# Nanobody variants against an HMA domain-containing protein

The target is an HMA domain-containing protein from Pseudomonadota.

Target sequence: MCGEHQHNAACASEPAVSGVRFKVADMTCDHCAGTIRKAFATTMPGTEISIDLASREVTVAGDAAVAAETLRTAGYEPQPIG

Starting nanobody (numbered sequentially, like the target): QVQLQESGGGLVQAGGSLRLTCALSERDSNLRVLGWFRQPPGKEREFVASLFLKVDITHYTDSVKGRFTISRDNAENTLYLQMNSLKTEDTAVYYCAAIALAASSPHGFEIYWGQGTQVTVSS

Co-folded model of the target and the binder:
Amino acid sequence: MCGEHQHNAACASEPAVSGVRFKVADMTCDHCAGTIRKAFATTMPGTEISIDLASREVTVAGDAAVAAETLRTAGYEPQPIG
Amino acid sequence: QVQLQESGGGLVQAGGSLRLTCALSERDSNLRVLGWFRQPPGKEREFVASLFLKVDITHYTDSVKGRFTISRDNAENTLYLQMNSLKTEDTAVYYCAAIALAASSPHGFEIYWGQGTQVTVSS
Repeated sequence: MCGEHQHNAACASEPAVSGVRFKVADMTCDHCAGTIRKAFATTMPGTEISIDLASREVTVAGDAAVAAETLRTAGYEPQPIG
Repeated sequence: QVQLQESGGGLVQAGGSLRLTCALSERDSNLRVLGWFRQPPGKEREFVASLFLKVDITHYTDSVKGRFTISRDNAENTLYLQMNSLKTEDTAVYYCAAIALAASSPHGFEIYWGQGTQVTVSS
């Protein structure tokens, strides 16, 4: 269920991205998701990702080490979660 | 700020090989990723390969896996792309790129581009 008064990433329940999950505590601002998407589009294009701003989680359908370094390239420190 | 210069492009027959070289002007920067991109005729620039410097891990677009190898000199001033089993669809201007943490923000990155080198694969 998506409300127009919320940022759209919090309502993303549709595509299930199977892959590695990261907690990204620093992902606290509106443009954070955009920066992260640009980093993946640059270094791992074609890799499916899901960003949930409410939970501060990123799911990546790709290699865990490459995904973690992509997040660090954008200035975010990821913590793997199960 | 880092400057990049590609070399090694040229004309080659399908099935052949080329090795591209990218000279970087500086050492000891906030560089996190080095990469190769290409722009085929009439198309947008597209990703080819990346090398994550801190962990020495590589990533490739599907169409080049098993044929192209990205690598670097241990001195970190030179990036290479070894291109084997070339196909006509590999024809493009090839660009090296350096991706660095943004200096003025805790989040974000900057991309620095070379001038490009033409690779033409004839059948």

All structures and binding outcomes here are computed predictions, not measurements.

## Loop contacts with target residues 69–75

Predicted affinity for the R32Y + F52R + K54R + I111H variant drops sharply from that of the starting design, which remains the baseline. No reliable pose emerges. In the baseline, CDR2 residue F52 lies against target T43, V66, E69 and T70, and CDR1 residue R32 against target T73. A charged arginine may suit the largely uncharged F52 site poorly, but the four swaps cannot be separated.

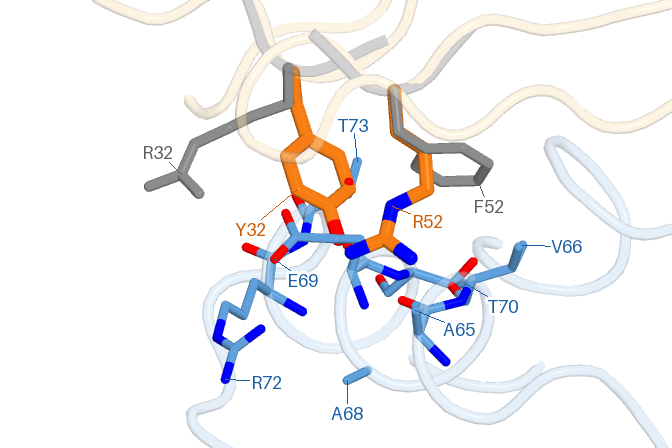
F52R and R32Y laid onto the earlier pose near target V66, E69, T70 and T73, with old side chains gray, new ones orange and target residues blue. These views use one predicted model apiece and draw its polar contacts as dashes; some don't hold up in repeat predictions, and the text doesn't count them.

For L101F + F109G, the computed change in binding is a large decrease. In CDR3, F109 covers target K38, A39 and A74, whereas glycine only grazes target T73. Binder residue 101 moves from target T73 to G75, and binder H107 leaves target D26. Removing the ring at 109 probably leaves a nonpolar patch uncovered.

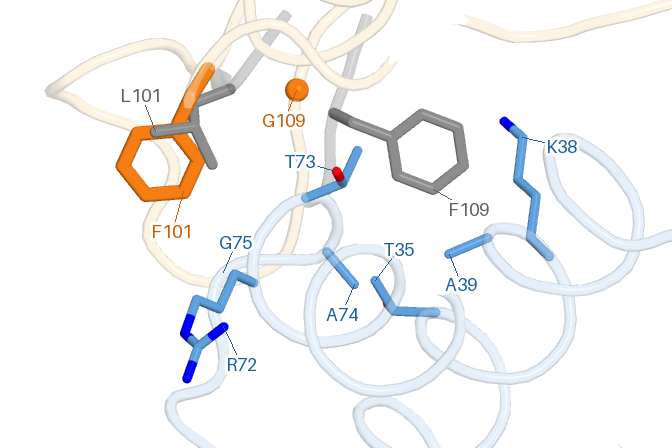
F109G and L101F with target K38, A39, T73, A74 and G75.

With I99V + G108A, binding is predicted to weaken. The shorter CDR3 residue 99 trades target T42 for T73, while binder I111 takes up T42. Alanine at 108 loses the backbone hydrogen bond that glycine makes with target A74, suggesting that this turn needs glycine's flexibility or small size.

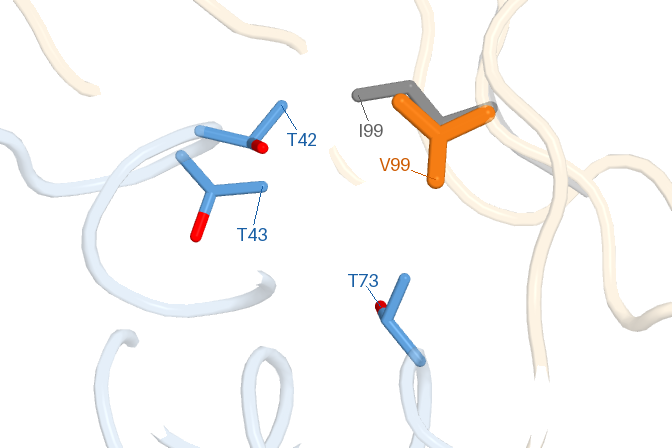
I99V with target T42, T43 and T73.

## CDR2 and neighbouring loops around target T43

The F52Y + H59W + L101V variant shows a predicted gain in binding and becomes the baseline. Y52 keeps the ring contacts and adds hydrogen bonds to target T43 and T70. W59 and V101 retain their predecessors' partners, target M44 and T73 respectively. Binder R32 also gains a salt bridge with target E69, so several changes could account for the gain.

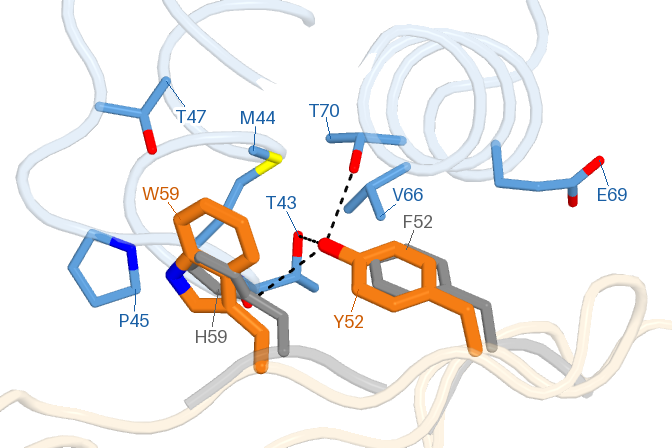
F52Y and H59W with target T43, M44, V66 and T70.

When the binder carries S50D + Y52M + K54R + F109M, its predicted affinity falls. D50 loses serine's hydrogen bond to the target T43 backbone, and M52 keeps only target V66 and E69. M109 gives up target T73 and A74 while reaching T42. R54 forms a salt bridge with target E69, but binder R32 loses its own. Flexible methionines may replace the two rings poorly.

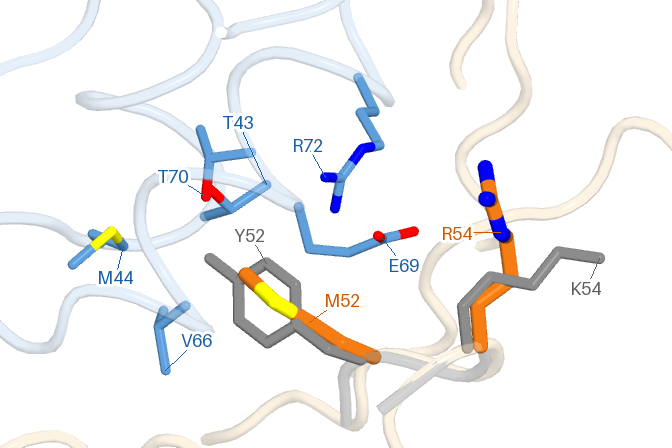
Y52M and K54R with target T43, V66, E69, T70 and R72.

V33A + Y52E + F109W is expected to lower affinity greatly. The variant has no dependable pose, so only baseline contacts offer clues. Alanine shortens a CDR1 side chain that touches target T43, glutamate brings a negative charge near target E69, and tryptophan may be too large for the F109 site.

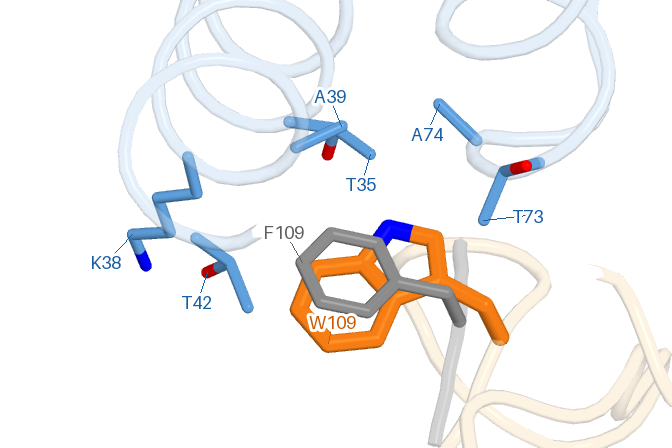
F109W laid onto the earlier pose near target K38, A39, T73 and A74.

## CDR3 and the rim of the interface

Predicted affinity for S50P + H107E + F109Y goes down steeply, and the binder cannot be placed with confidence. Proline removes the hydroxyl that bonds to target T43 and could distort the binder's strand. Glutamate replaces a histidine lying against target D26 and Y76, where it might be repelled by the aspartate.

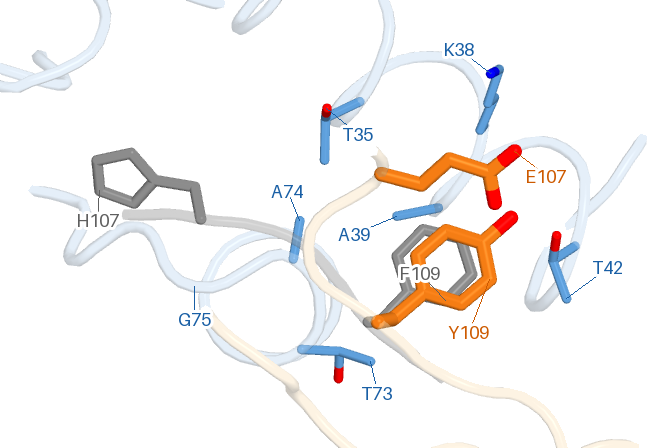
F109Y and H107E laid onto the earlier pose near target K38, A39, A74 and G75.

The computed effect of R32L + V33T + K54R + F109Y is a large loss of binding, again without a settled pose. Leucine cannot reproduce the salt bridge from binder R32 to target E69, and the swaps at 33 and 109 add hydroxyls to nonpolar side chains. Their individual costs are unknown.

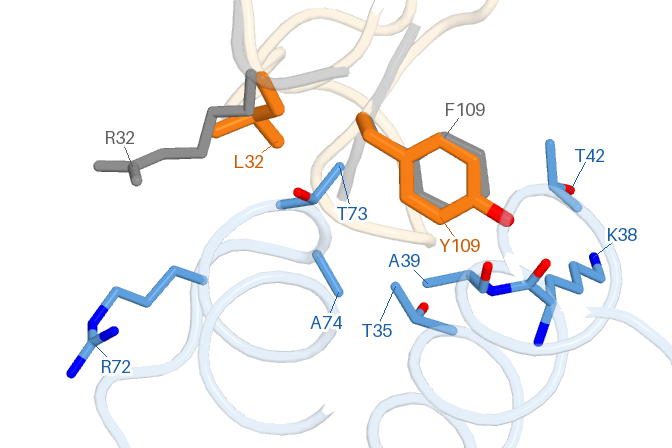
F109Y and R32L laid onto the earlier pose near target K38, A39, R72 and T73.

V101I + G108F + F109Y is predicted to bind far more weakly than the baseline. Y109 reaches target T35 and hydrogen-bonds to the A39 backbone, but leaves K38 and T73. F108 loses the backbone bond to target A74, and I101 only brushes target R72 and T73. The new hydrogen bond apparently does not offset these losses along CDR3.

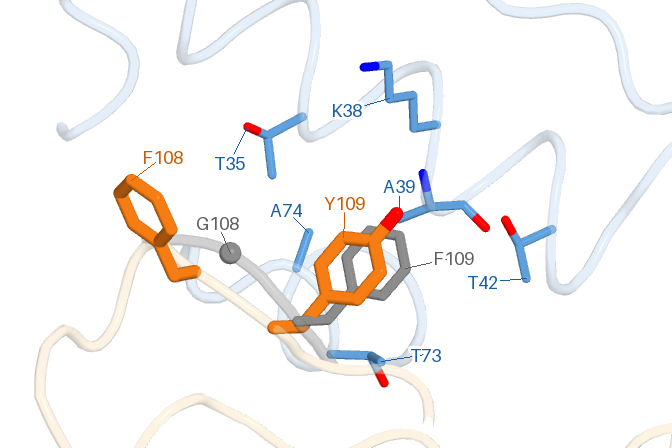
F109Y and G108F with target T35, K38, A39 and A74.

For R32T + V33S + A100K + H107Y, modelled binding falls well below the baseline, and no credible pose results. The smaller CDR1 side chains would give up the salt bridge to target E69 and some packing on T43. Lysine adds bulk and charge beside target T73, and tyrosine replaces the histidine bonded to the target G75 backbone.

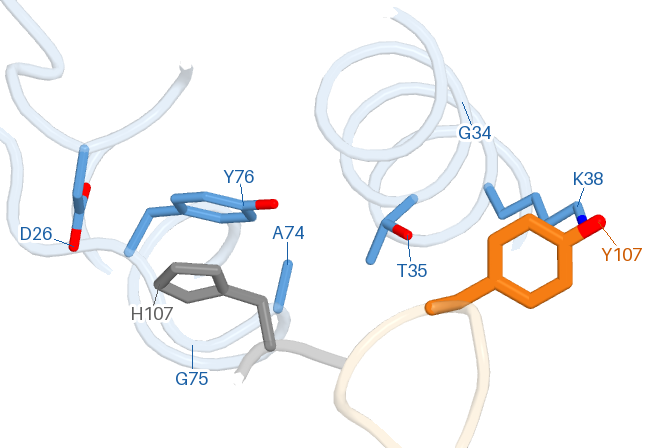
H107Y laid onto the earlier pose near target D26, G75 and Y76.

With R32Y + I57Y + W59H + H107Y, predicted affinity holds about steady, and the baseline is kept. The pose shifts, however. Y107 now lies on target K38, A39 and T42, and Y32 on target T43, V66 and E69. Y57 reaches target D63, and H59 bonds to the target G46 backbone. Binder S50 and Y52 lose hydrogen bonds to target T43. Because the arrangement differs, the result says little about how these swaps suit the original pose.

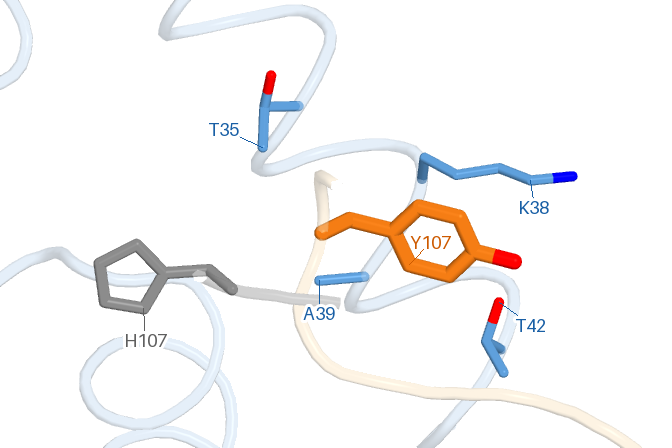
H107Y with target T35, K38, A39 and T42, the old binder laid onto the new pose.

## The surface around target V66 and E69

Y52F + W59H is expected to raise affinity, and this variant becomes the baseline. F52 keeps target T43, V66 and E69 but gives up T70 and all of tyrosine's hydrogen bonds, while H59 still touches target M44. The contacts do not explain the gain. Both swaps restore starting residues, leaving L101V as the only difference from the start. Valine therefore helps in that background, and the Y52 and W59 pair is not needed for the earlier gain.

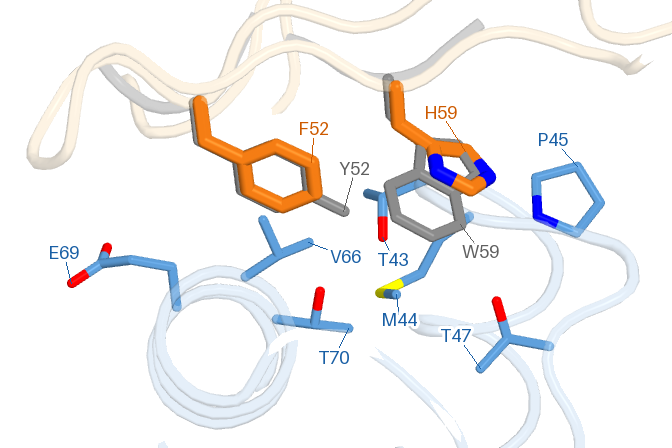
Y52F and W59H with target T43, M44, V66 and T70.

Predicted affinity for R32Q + K54R + I57L + V101L goes up, making this the new baseline. Q32 rests on target T73 and gives up the salt bridge to target E69. R54 takes over that bridge and also lies against target R72, despite their like charges. L57 adds target A65 to V66, while the restored L101 only skims target residues 72–75. Binder H59 moves onto target V66, and S50 loses its bond to target T43. Better coverage of this helix by CDR2 may explain the gain, though no swap is isolated and K54R also appears in weaker variants.

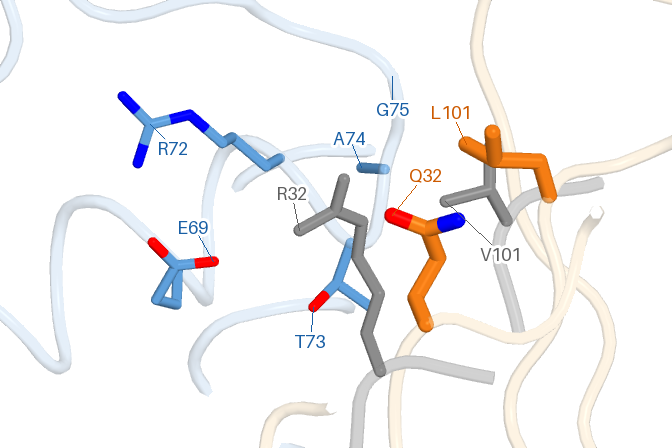
R32Q and V101L with target E69, R72, T73, A74 and G75.

## Contacts around target A39 and A74

For H107D + F109Q, the computed change is a steep decrease in binding. H107 hydrogen-bonds to target D26 and lies on G75 and Y76, whereas aspartate instead forms a salt bridge with target K38. Q109 bonds to the target T73 backbone but abandons K38, A39 and A74. Binder G108 also loses its bond to target A74. The new polar contacts seem a poor exchange for the packing of two rings.

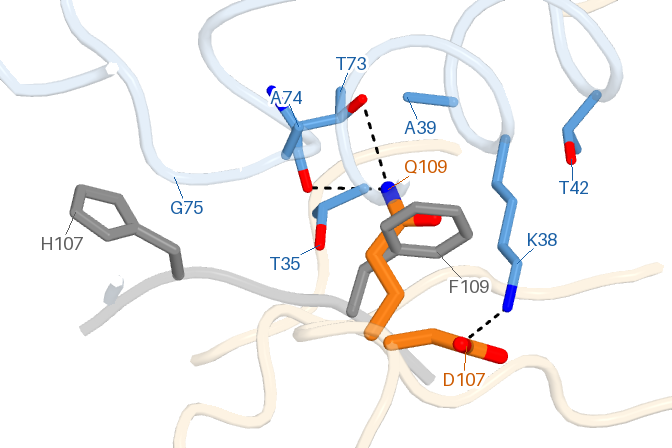
F109Q and H107D with target K38, A39, T73, A74 and G75.

F109L + I111L is predicted to weaken binding severely. L109 retains target A39 and A74 but loses K38, and the backbone bond from binder G108 to target A74 disappears. Residue 111 is only marginally in contact with target T42 before and after. This points to position 109 as the likelier cause, and suggests that hydrophobicity alone does not replace phenylalanine's shape.

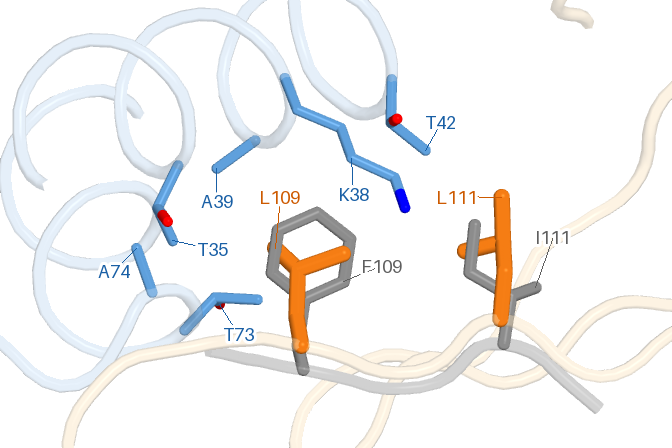
F109L and I111L with target K38, A39, T42 and A74.

The F52L + V55E + G108S variant shows a large predicted loss against the baseline and yields no trustworthy pose. Leucine removes the ring spanning target T43, V66 and E69. Glutamate replaces a CDR2 valine touching target E69, inviting repulsion, and serine may disturb the glycine turn beside target A74.

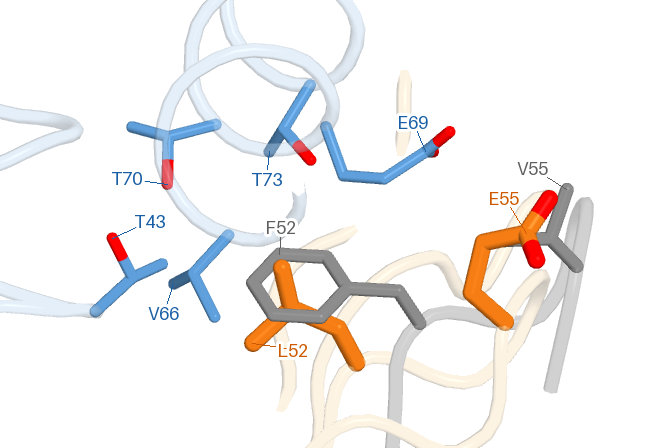
F52L and V55E laid out with target T43, V66, E69 and T70.

When the binder carries I99F + G108L + F109L, its modelled affinity falls sharply. F99 moves from target T73 to T42, and L108 makes no lasting target contact. L109 exchanges target K38, A39 and A74 for T73, and binder H107 stops packing against target D26. The tip of CDR3 appears to lose its seating.

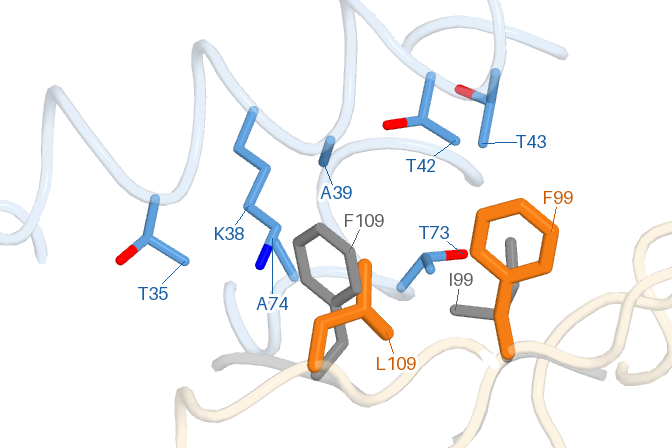
F109L and I99F with target K38, A39, T42, T73 and A74.

V33L + S50N + L101Q + F109Y is expected to lower affinity substantially. L33 shifts from target T73 to T43, where N50 adds a backbone hydrogen bond and binder framework residue F47 loses contact. Q101 has no stable partner. Y109 keeps phenylalanine's contacts, adds target T35 and bonds to the A39 backbone. The contacts do not readily explain so large a loss.

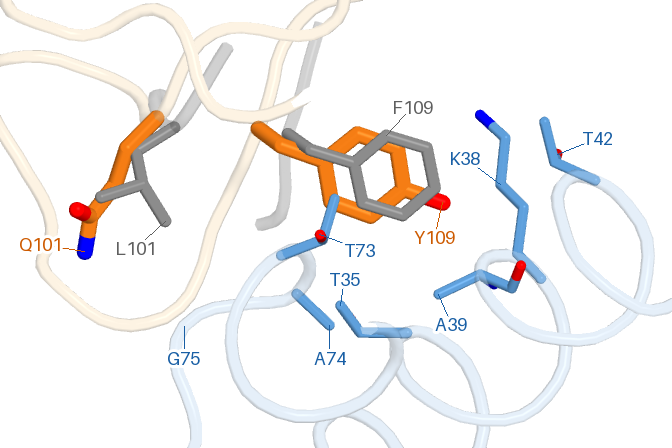
F109Y and L101Q with target T35, K38, A39, A74 and G75.

## What the target favors

The best design carries R32Q + K54R + I57L relative to the start. It is predicted to bind far better than the starting nanobody, with a confidently modelled interface.

Final sequence: QVQLQESGGGLVQAGGSLRLTCALSERDSNLQVLGWFRQPPGKEREFVASLFLRVDLTHYTDSVKGRFTISRDNAENTLYLQMNSLKTEDTAVYYCAAIALAASSPHGFEIYWGQGTQVTVSS

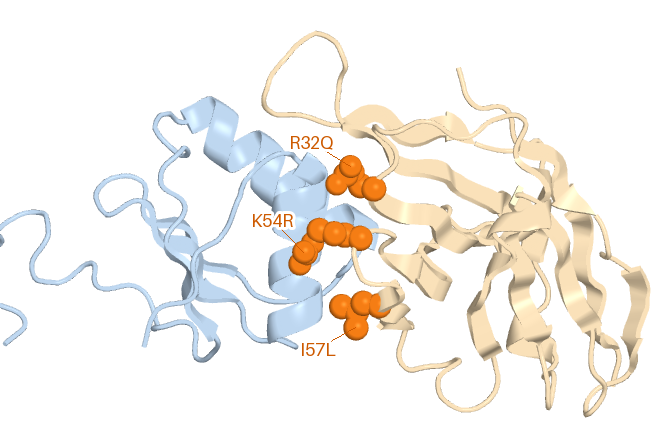
The whole final complex, with the target pale blue, the binder pale orange and side chains that differ from the start as orange spheres.

The predictions favor an intact H107–G108–F109 segment in CDR3. Histidine meets target D26, G75 and Y76, glycine bonds through its backbone to target A74, and phenylalanine covers target K38, A39 and A74. Every variant that alters 108 or 109 is predicted to bind more weakly, although each also carries other swaps.

In CDR2, the predictions favor an aromatic ring at 52, with phenylalanine sufficient, over target T43, V66 and E69. The best design surrounds it with nonpolar V55 on target E69 and L57 on target A65 and V66, along with H59 on V66. It also offers target E69 a positive partner, R54. Binder Q32, V33 and I99 gather around target T73, while framework F37 and F47 cover target T42, T43 and P45.

The predictions argue against losing the ring at 52, replacing G108 or F109, and placing acidic side chains near target D26 or E69. They also discourage adding hydrogen bonds at the expense of packing, since a new polar contact often accompanies lower predicted affinity.